# Refining a nanobody against a DUF2634 protein

The target is a DUF2634 domain-containing protein from Lachnospiraceae.

Target sequence: MRTVIIKVDSKEAEYIERLDYERGFTKDVLQRIIESHMDDPGVVNSETFKAYQKQGVELDAQFKMAVTELEQKYIPDTLKGHKIRWNLEYKTAELKVDILCNCEIEGIK

Starting nanobody, numbered sequentially rather than by an antibody scheme: QVQLQESGGGLVQAGGSLRLSCTASGRTSENYDMGWFRQAPGKEREFVATVAVLFGSTDYADSVKGRFTISRDNAKNTVYLQMNSLKPEDTAVYYCAAARDWSGRYEDDVDYWGQGTQVTVSS

A model of the two together, with the target as the first chain:
């Protein structure tokens, strides 16, 4: 499996990392509320649940926009036409793009 | 443990519409992002659409954008796939999928699968 590594701006990676962690924490809180109240389907209408859900929706929207902007800025069009899977490694500020096909891509062995 | 039950498949003429439904049941099933994959005969299973359970965001495969709409009814713990402007190439078994941390479009991230429902689009 071929992997292309792309260095991105550290401040952009840190911003995305912060959004990812905050939205993940919010998701975990909501999941724990549901799991703790298995016998009460109305818990999703509670003020506590709604407050965390609103926060999570906002964080998720910001995160998705930031990820889309990062993809558009850094991942070359020559890769986007192929079957790829990528992730951002926060610690190193690197996009790791795995090429999932045996396809020929210009400039890549 | 989550169980998924699909319904709504069938035969439709090209240009027509169908709506698929998938109901999740079981402990903590309300915590799972849900979506759809499909598999045409002799082909690999491919991503179609997903909707986040808690935040409501959606994603679609390029081949279905603008034609398919995914939605979720949290009160019924049910996800819907509205399929419009159907083409013969949409013919496949459609599988409901659920994942707790579904961040991408990859079947390896899926925790639970439904049994599948056949959609056939005739020309």

All structures and binding effects here are computed, not measured, and may be mistaken.

## 1. Arg27Trp + Asn31Thr + Ser57Glu

Predicted affinity decreases with these changes to the nanobody. In the starting design, Arg27 of CDR1 rests against the target's Met38, and Asn31 hydrogen-bonds to the target's Glu35. Ser57 of CDR2 hydrogen-bonds to the target's Asp60 and Lys64. The variant has no reliable docked structure, so its new contacts are unknown and no single change can be blamed. The starting design remains the incumbent, the best so far.

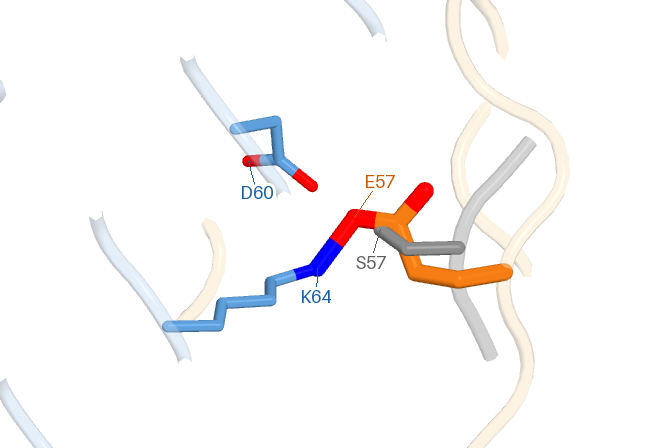
Ser57Glu beside the target's Asp60 and Lys64, with the old side chain in gray, the new one in orange and target residues in blue. In every panel, a dashed line is a polar contact in that particular model; some don't hold up in repeat predictions, and the text doesn't count them.

## 2. Phe55Leu

This CDR2 change leaves predicted affinity about level. Phe55 lies against the target's Lys27, Gly56, Val57 and Asp60, and the smaller leucine reaches all but Val57. The nanobody also loses the salt bridge from Asp33 to target Lys27 and the hydrogen bond from Ser57 to target Lys64. A nonpolar side chain seems adequate here even without a ring, but with no gain, Phe55 stays.

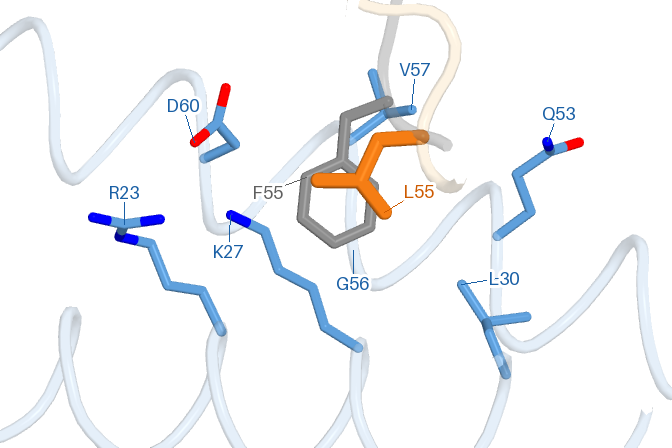
Phe55Leu among target residues including Lys27, Gly56, Val57 and Asp60.

## 3. Ser57Thr

Again, predicted affinity hardly moves. Serine's hydrogen bonds to the target's Asp60 and Lys64 give way to packing between threonine and the target's Val57, while the nanobody's Phe55 gains contact with target Leu30. The added nonpolar contact may offset the lost polar ones. The incumbent is unchanged.

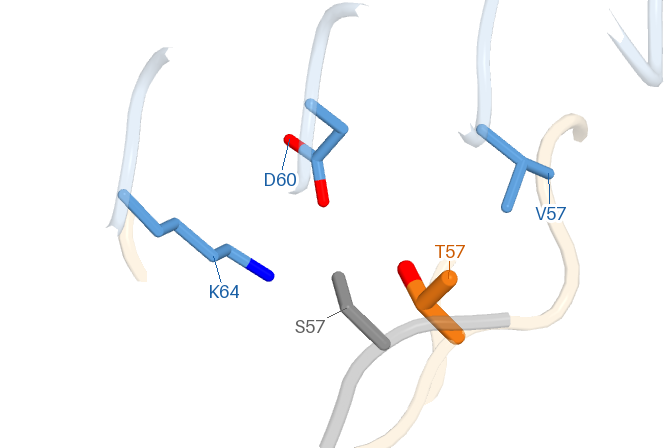
Ser57Thr with the target's Val57, Asp60 and Lys64.

## 4. Leu54Thr + Asp101Tyr + Tyr106Gly

Together these bring a large decrease in predicted affinity. In the incumbent, Leu54 of CDR2 nestles against the target's Lys27, Leu30 and Gln31, with a backbone hydrogen bond to target Gln53. In CDR3, Asp101 only grazes target Lys27, and Tyr106 leans on target Arg85. Shrinking Leu54 and removing the Tyr106 side chain could both cost packing, but the variant cannot be placed on the target with confidence. It is set aside.

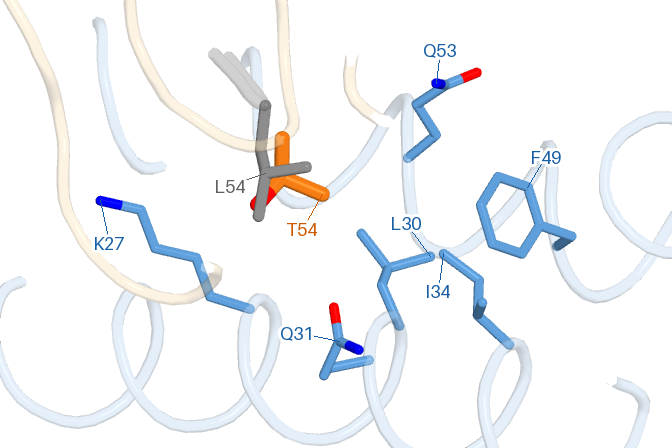
Leu54Thr and nearby target residues, including Lys27, Leu30, Gln31 and Ile34.

## 5. Thr28Tyr + Asn31Val + Leu54Glu

Predicted affinity decreases sharply, and the set is dropped. Thr28 in CDR1 only brushes the target's Met38 to begin with, and valine at position 31 cannot reproduce asparagine's hydrogen bond to target Glu35. Glutamate puts a charge where Leu54 meets the target's nonpolar Leu30, which is plausibly costly. With no trustworthy model of the new complex, that remains an inference.

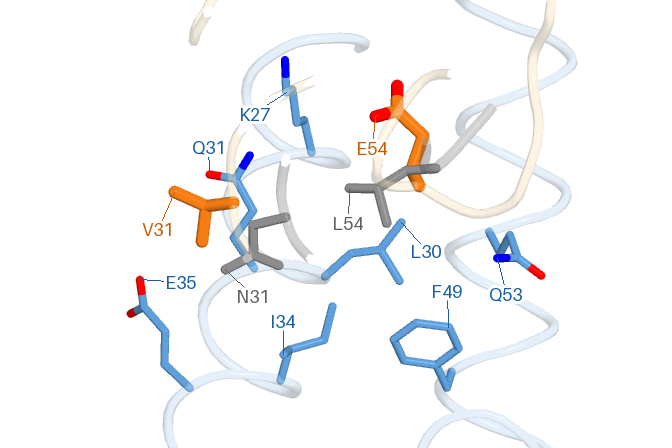
Leu54Glu and Asn31Val near the target's Lys27, Leu30, Gln31 and Glu35.

## 6. Asn31Leu + Leu54Pro + Phe55Tyr

The result is a decrease in predicted affinity. Leu31 lacks the amide that bonds to the target's Glu35. In CDR2, proline shortens the side chain facing target Leu30 and constrains the backbone, while tyrosine adds a hydroxyl to the neighboring ring. No dependable binding arrangement emerges to separate these effects, and the incumbent holds.

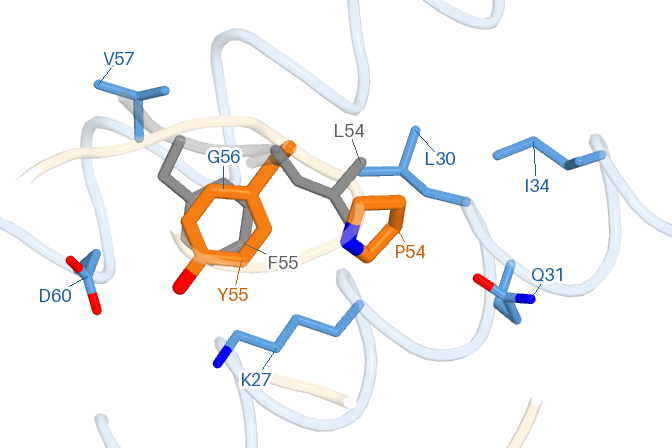
Phe55Tyr and Leu54Pro with target residues including Lys27, Leu30, Val57 and Asp60.

## 7. Ser57His

Histidine makes little difference to predicted affinity. Its ring settles against the target's Lys64, replacing serine's hydrogen bonds to that lysine and to target Asp60. As with threonine, those bonds appear replaceable. Ser57 is retained.

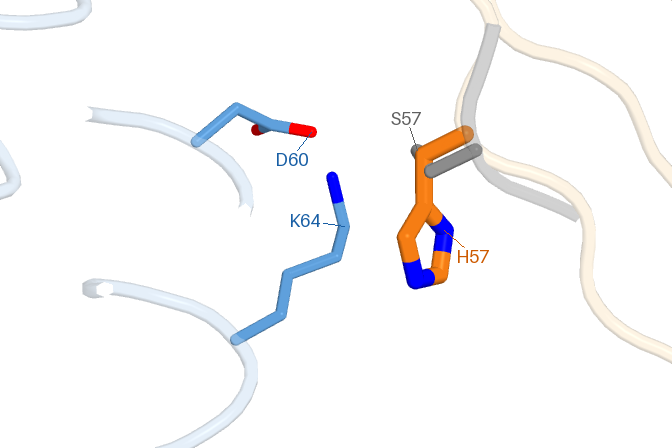
Ser57His next to the target's Asp60 and Lys64.

## 8. Phe55Tyr

With this change alone, predicted affinity decreases steeply, and the nanobody no longer docks convincingly. Phenylalanine fits against the target's Lys27, Gly56, Val57 and Asp60, and tyrosine differs from it only by a hydroxyl. Since leucine is tolerated, the likely problem is the extra length or polarity at the ring's tip. The change is rejected.

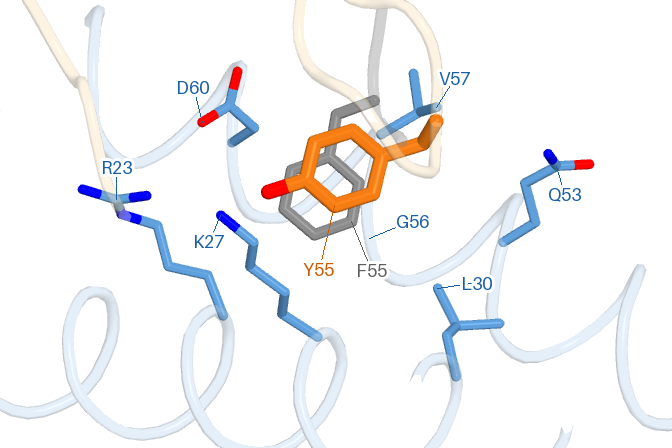
Phe55Tyr amid target residues including Arg23, Lys27, Leu30 and Asp60.

## 9. Asp108Tyr

Predicted affinity increases. Asp108 in CDR3 has no lasting contact with the target, whereas tyrosine lies against Arg85 on a target strand. An aromatic ring offers a broad surface for arginine's long, flat-ended side chain, which may explain part of the gain.

The nanobody also shifts. Its Tyr106 leaves target Arg85 to hydrogen-bond with target Glu71, its Asp101 forms a salt bridge with target Arg23, and its Phe55 reaches target Leu30. Asp33 and Ser57 lose their links to the target's Lys27 and Lys64, respectively. This variant becomes the incumbent.

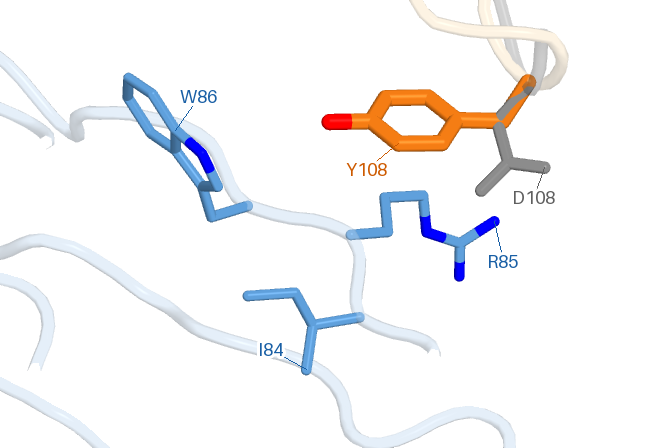
Asp108Tyr by the target's Ile84, Arg85 and Trp86, with the old nanobody superimposed on the new pose.

## 10. Leu54Thr

A large decrease in predicted affinity follows. In the new incumbent, Leu54 touches the target's Lys27 and keeps its backbone hydrogen bond to target Gln53. With threonine, no credible pose is found. Threonine is shorter, more polar and branched close to the backbone, so it probably cannot fill leucine's place against the helix. Leu54 stays.

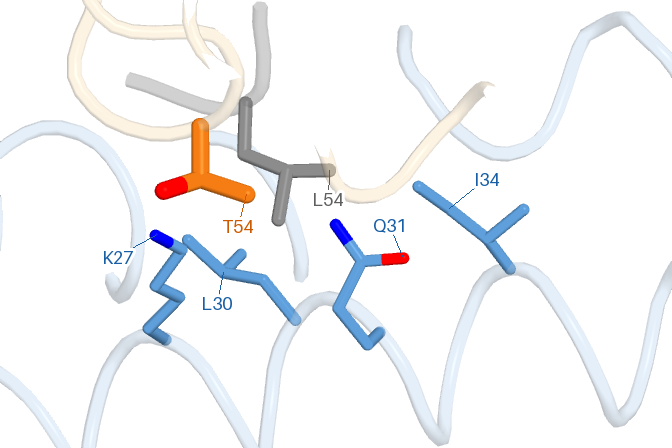
Leu54Thr facing the target's Lys27, Leu30, Gln31 and Ile34.

## 11. Thr28Ile + Asp101Gly + Gly104Arg

This combination decreases predicted affinity. Position 28 makes no sustained contact as either residue. In CDR3, glycine removes Asp101's salt bridges to the target's Arg23 and Lys27, and Arg104 just skims target Lys64, which is also positive. The pose moves, bringing the nanobody's Trp102 onto the target's Phe63 and Val67. The lost charge pairing may outweigh that packing, though the changes are not separated. None is kept.

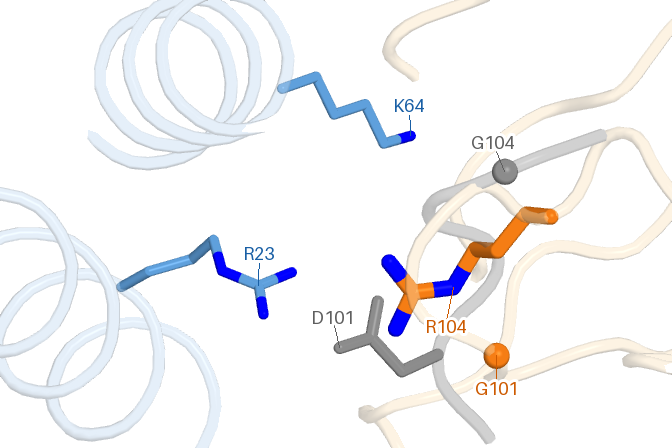
Asp101Gly and Gly104Arg with the target's Arg23 and Lys27's neighbor across the site, Lys64, and the old nanobody overlaid on the new pose.

## 12. Asn31Leu

Here predicted affinity increases. Position 31 itself explains little: asparagine now only grazes the target's Gln31, and leucine only grazes target Lys27. The clearer difference is next door, where the nanobody's Tyr32 gains a hydrogen bond to target Arg23 and packs against both Arg23 and Lys27. Asp101 loses its salt bridge to that lysine.

Leucine may act indirectly, by helping CDR1 present Tyr32. It is carried forward, although it also belongs to the set that loses ground in step 6, a reminder that a combined result says little about each member.

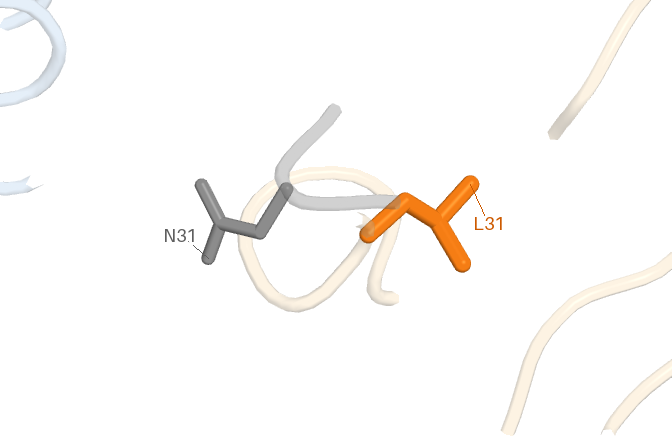
Asn31Leu, with the old nanobody superimposed on the new pose and no target residue close enough to draw.

## 13. Ser57Asp

Predicted affinity is essentially unchanged. Serine hydrogen-bonds to the target's Asp60. Aspartate instead forms a salt bridge with target Lys64 but presses its negative charge against Asp60, so attraction and repulsion may cancel. Meanwhile, the nanobody's Tyr108 trades target Arg85 for a hydrogen bond to target Lys83 and packing on target Leu100. The incumbent keeps serine.

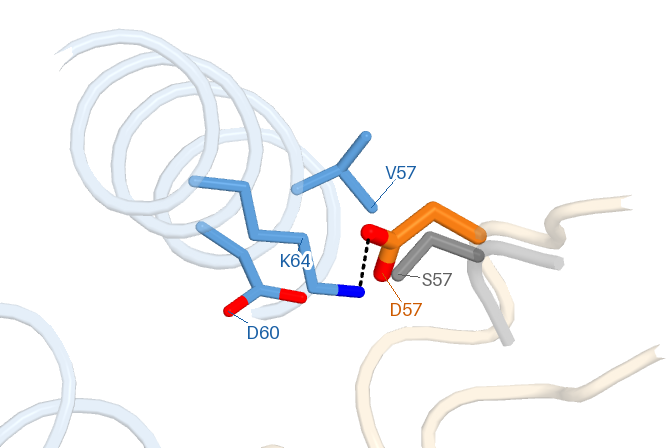
Ser57Asp alongside the target's Val57, Asp60 and Lys64.

## 14. Leu54Ser + Phe55Tyr + Tyr106Val

Predicted affinity decreases greatly. Ser54 still touches the target's Lys27 and Leu30 but loses target Gln31 and the backbone bond to target Gln53. Tyr55 picks up that bond and another to the backbone of target Arg23, while giving up packing on Arg23 and Thr26. Val106 cannot replace tyrosine's hydrogen bond to target Glu71.

Elsewhere, the nanobody's Tyr32 loses its hydrogen bonds to the target's Arg23 and Asp60. Its Asp33 gains a salt bridge to target Lys64, and its Tyr108 gains contacts with the target's Lys83 and Arg85, apparently too little to compensate. The set is discarded.

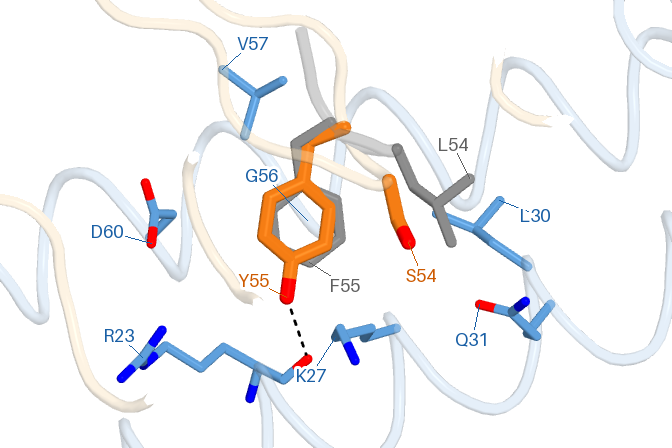
Phe55Tyr and Leu54Ser among target residues including Arg23, Lys27, Leu30 and Gln31.

## 15. Leu54Ile

Even this conservative change decreases predicted affinity. Isoleucine preserves the packing on the target's Lys27 and Leu30 and the backbone bond to target Gln53, but misses target Gln31. Because the two side chains match in size and are both nonpolar, shape seems to matter here. Leucine remains.

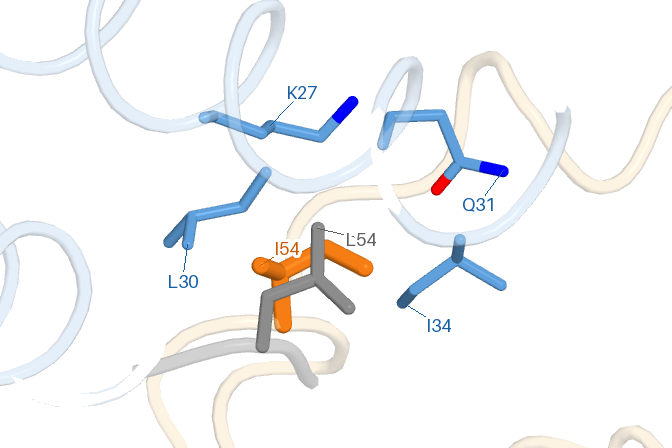
Leu54Ile near the target's Lys27, Leu30, Gln31 and Ile34.

## 16. Asp33Asn + Gly56Leu + Ser103Phe

With these changes, predicted affinity increases. None of the original residues holds a steady contact in the incumbent. Asn33 in CDR1 still makes none, Leu56 in CDR2 lightly touches the target's Gln53, and Phe103 in CDR3 packs against the target's Phe63. The nanobody's Asp59 also gains packing and a salt bridge with target Lys64, although its Arg105 comes close to that same positive charge.

Pairing aromatic rings is an appealing explanation, since it shields nonpolar surface from water, but no variant isolates Phe103. All three changes enter the incumbent.

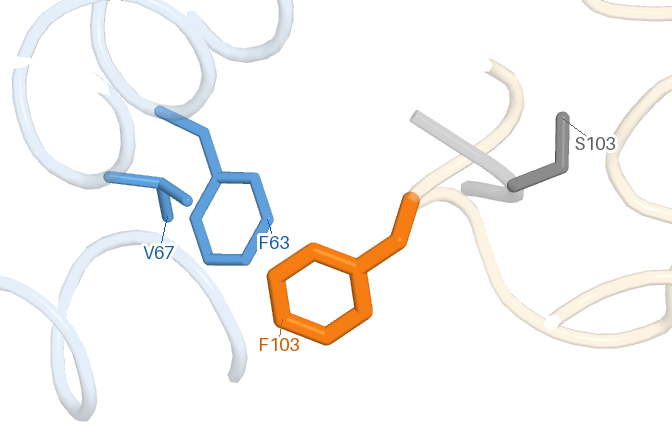
Ser103Phe beside the target's Phe63 and Val67.

## 17. Ser29Thr + Leu54Thr + Tyr108Leu

The outcome is a large decrease in predicted affinity. Thr29 in CDR1 keeps serine's backbone hydrogen bond to the target's Lys27. Leu108 stays on target Arg85, as tyrosine does, and adds target Leu100. Thr54 retains the target's Leu30 and Gln53 but loses Gln31. The nanobody's Ser57 also leaves target Val57, and its Arg105 moves away from target Lys64. Step 10 makes Leu54Thr the leading suspect, though the other changes may contribute. The incumbent stands.

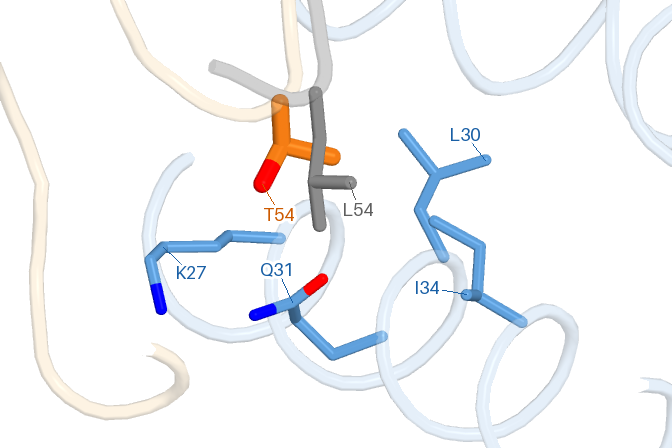
Leu54Thr with the target's Lys27, Leu30, Gln31 and Ile34.

## The final design and what the target favors

The best design comes from step 16 and carries Asn31Leu + Asp33Asn + Gly56Leu + Ser103Phe + Asp108Tyr. Its predicted affinity is far higher than that of the starting nanobody, with moderate confidence in the modelled interface.

Final sequence: QVQLQESGGGLVQAGGSLRLSCTASGRTSELYNMGWFRQAPGKEREFVATVAVLFLSTDYADSVKGRFTISRDNAKNTVYLQMNSLKPEDTAVYYCAAARDWFGRYEYDVDYWGQGTQVTVSS

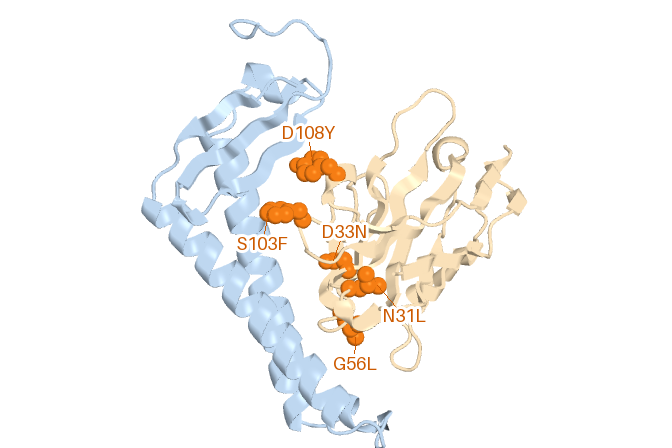
The whole final complex, with the target in pale blue, the nanobody in pale orange and side chains that differ from the start as orange spheres.

The predictions favor a closely fitted nonpolar pair in CDR2. Position 54 does best as leucine, against the target's Leu30 and Gln31, with its backbone bonded to target Gln53. Position 55 suits phenylalanine, lying between the helices that carry the target's Lys27 and Asp60, and leucine is tolerated there in the starting design.

Around this core, the models favor aromatic side chains: Tyr32 on the target's Arg23, Lys27 and Asp60, Trp102 and Phe103 on target Phe63, Tyr106 bonded to target Glu71, and Tyr108 on target Arg85. Leucine at 31 appears to help indirectly. The nanobody's Asp101 and Asp59 supply negative partners for the target's Arg23 and Lys64, respectively. Of these supporting residues, only Leu31 and Tyr108 are backed by single changes.

Position 57 is permissive, accepting serine, threonine, histidine or aspartate with little predicted effect. The predictions argue most clearly against shortening Leu54, making it polar or moving its branch point, and against adding a hydroxyl to Phe55.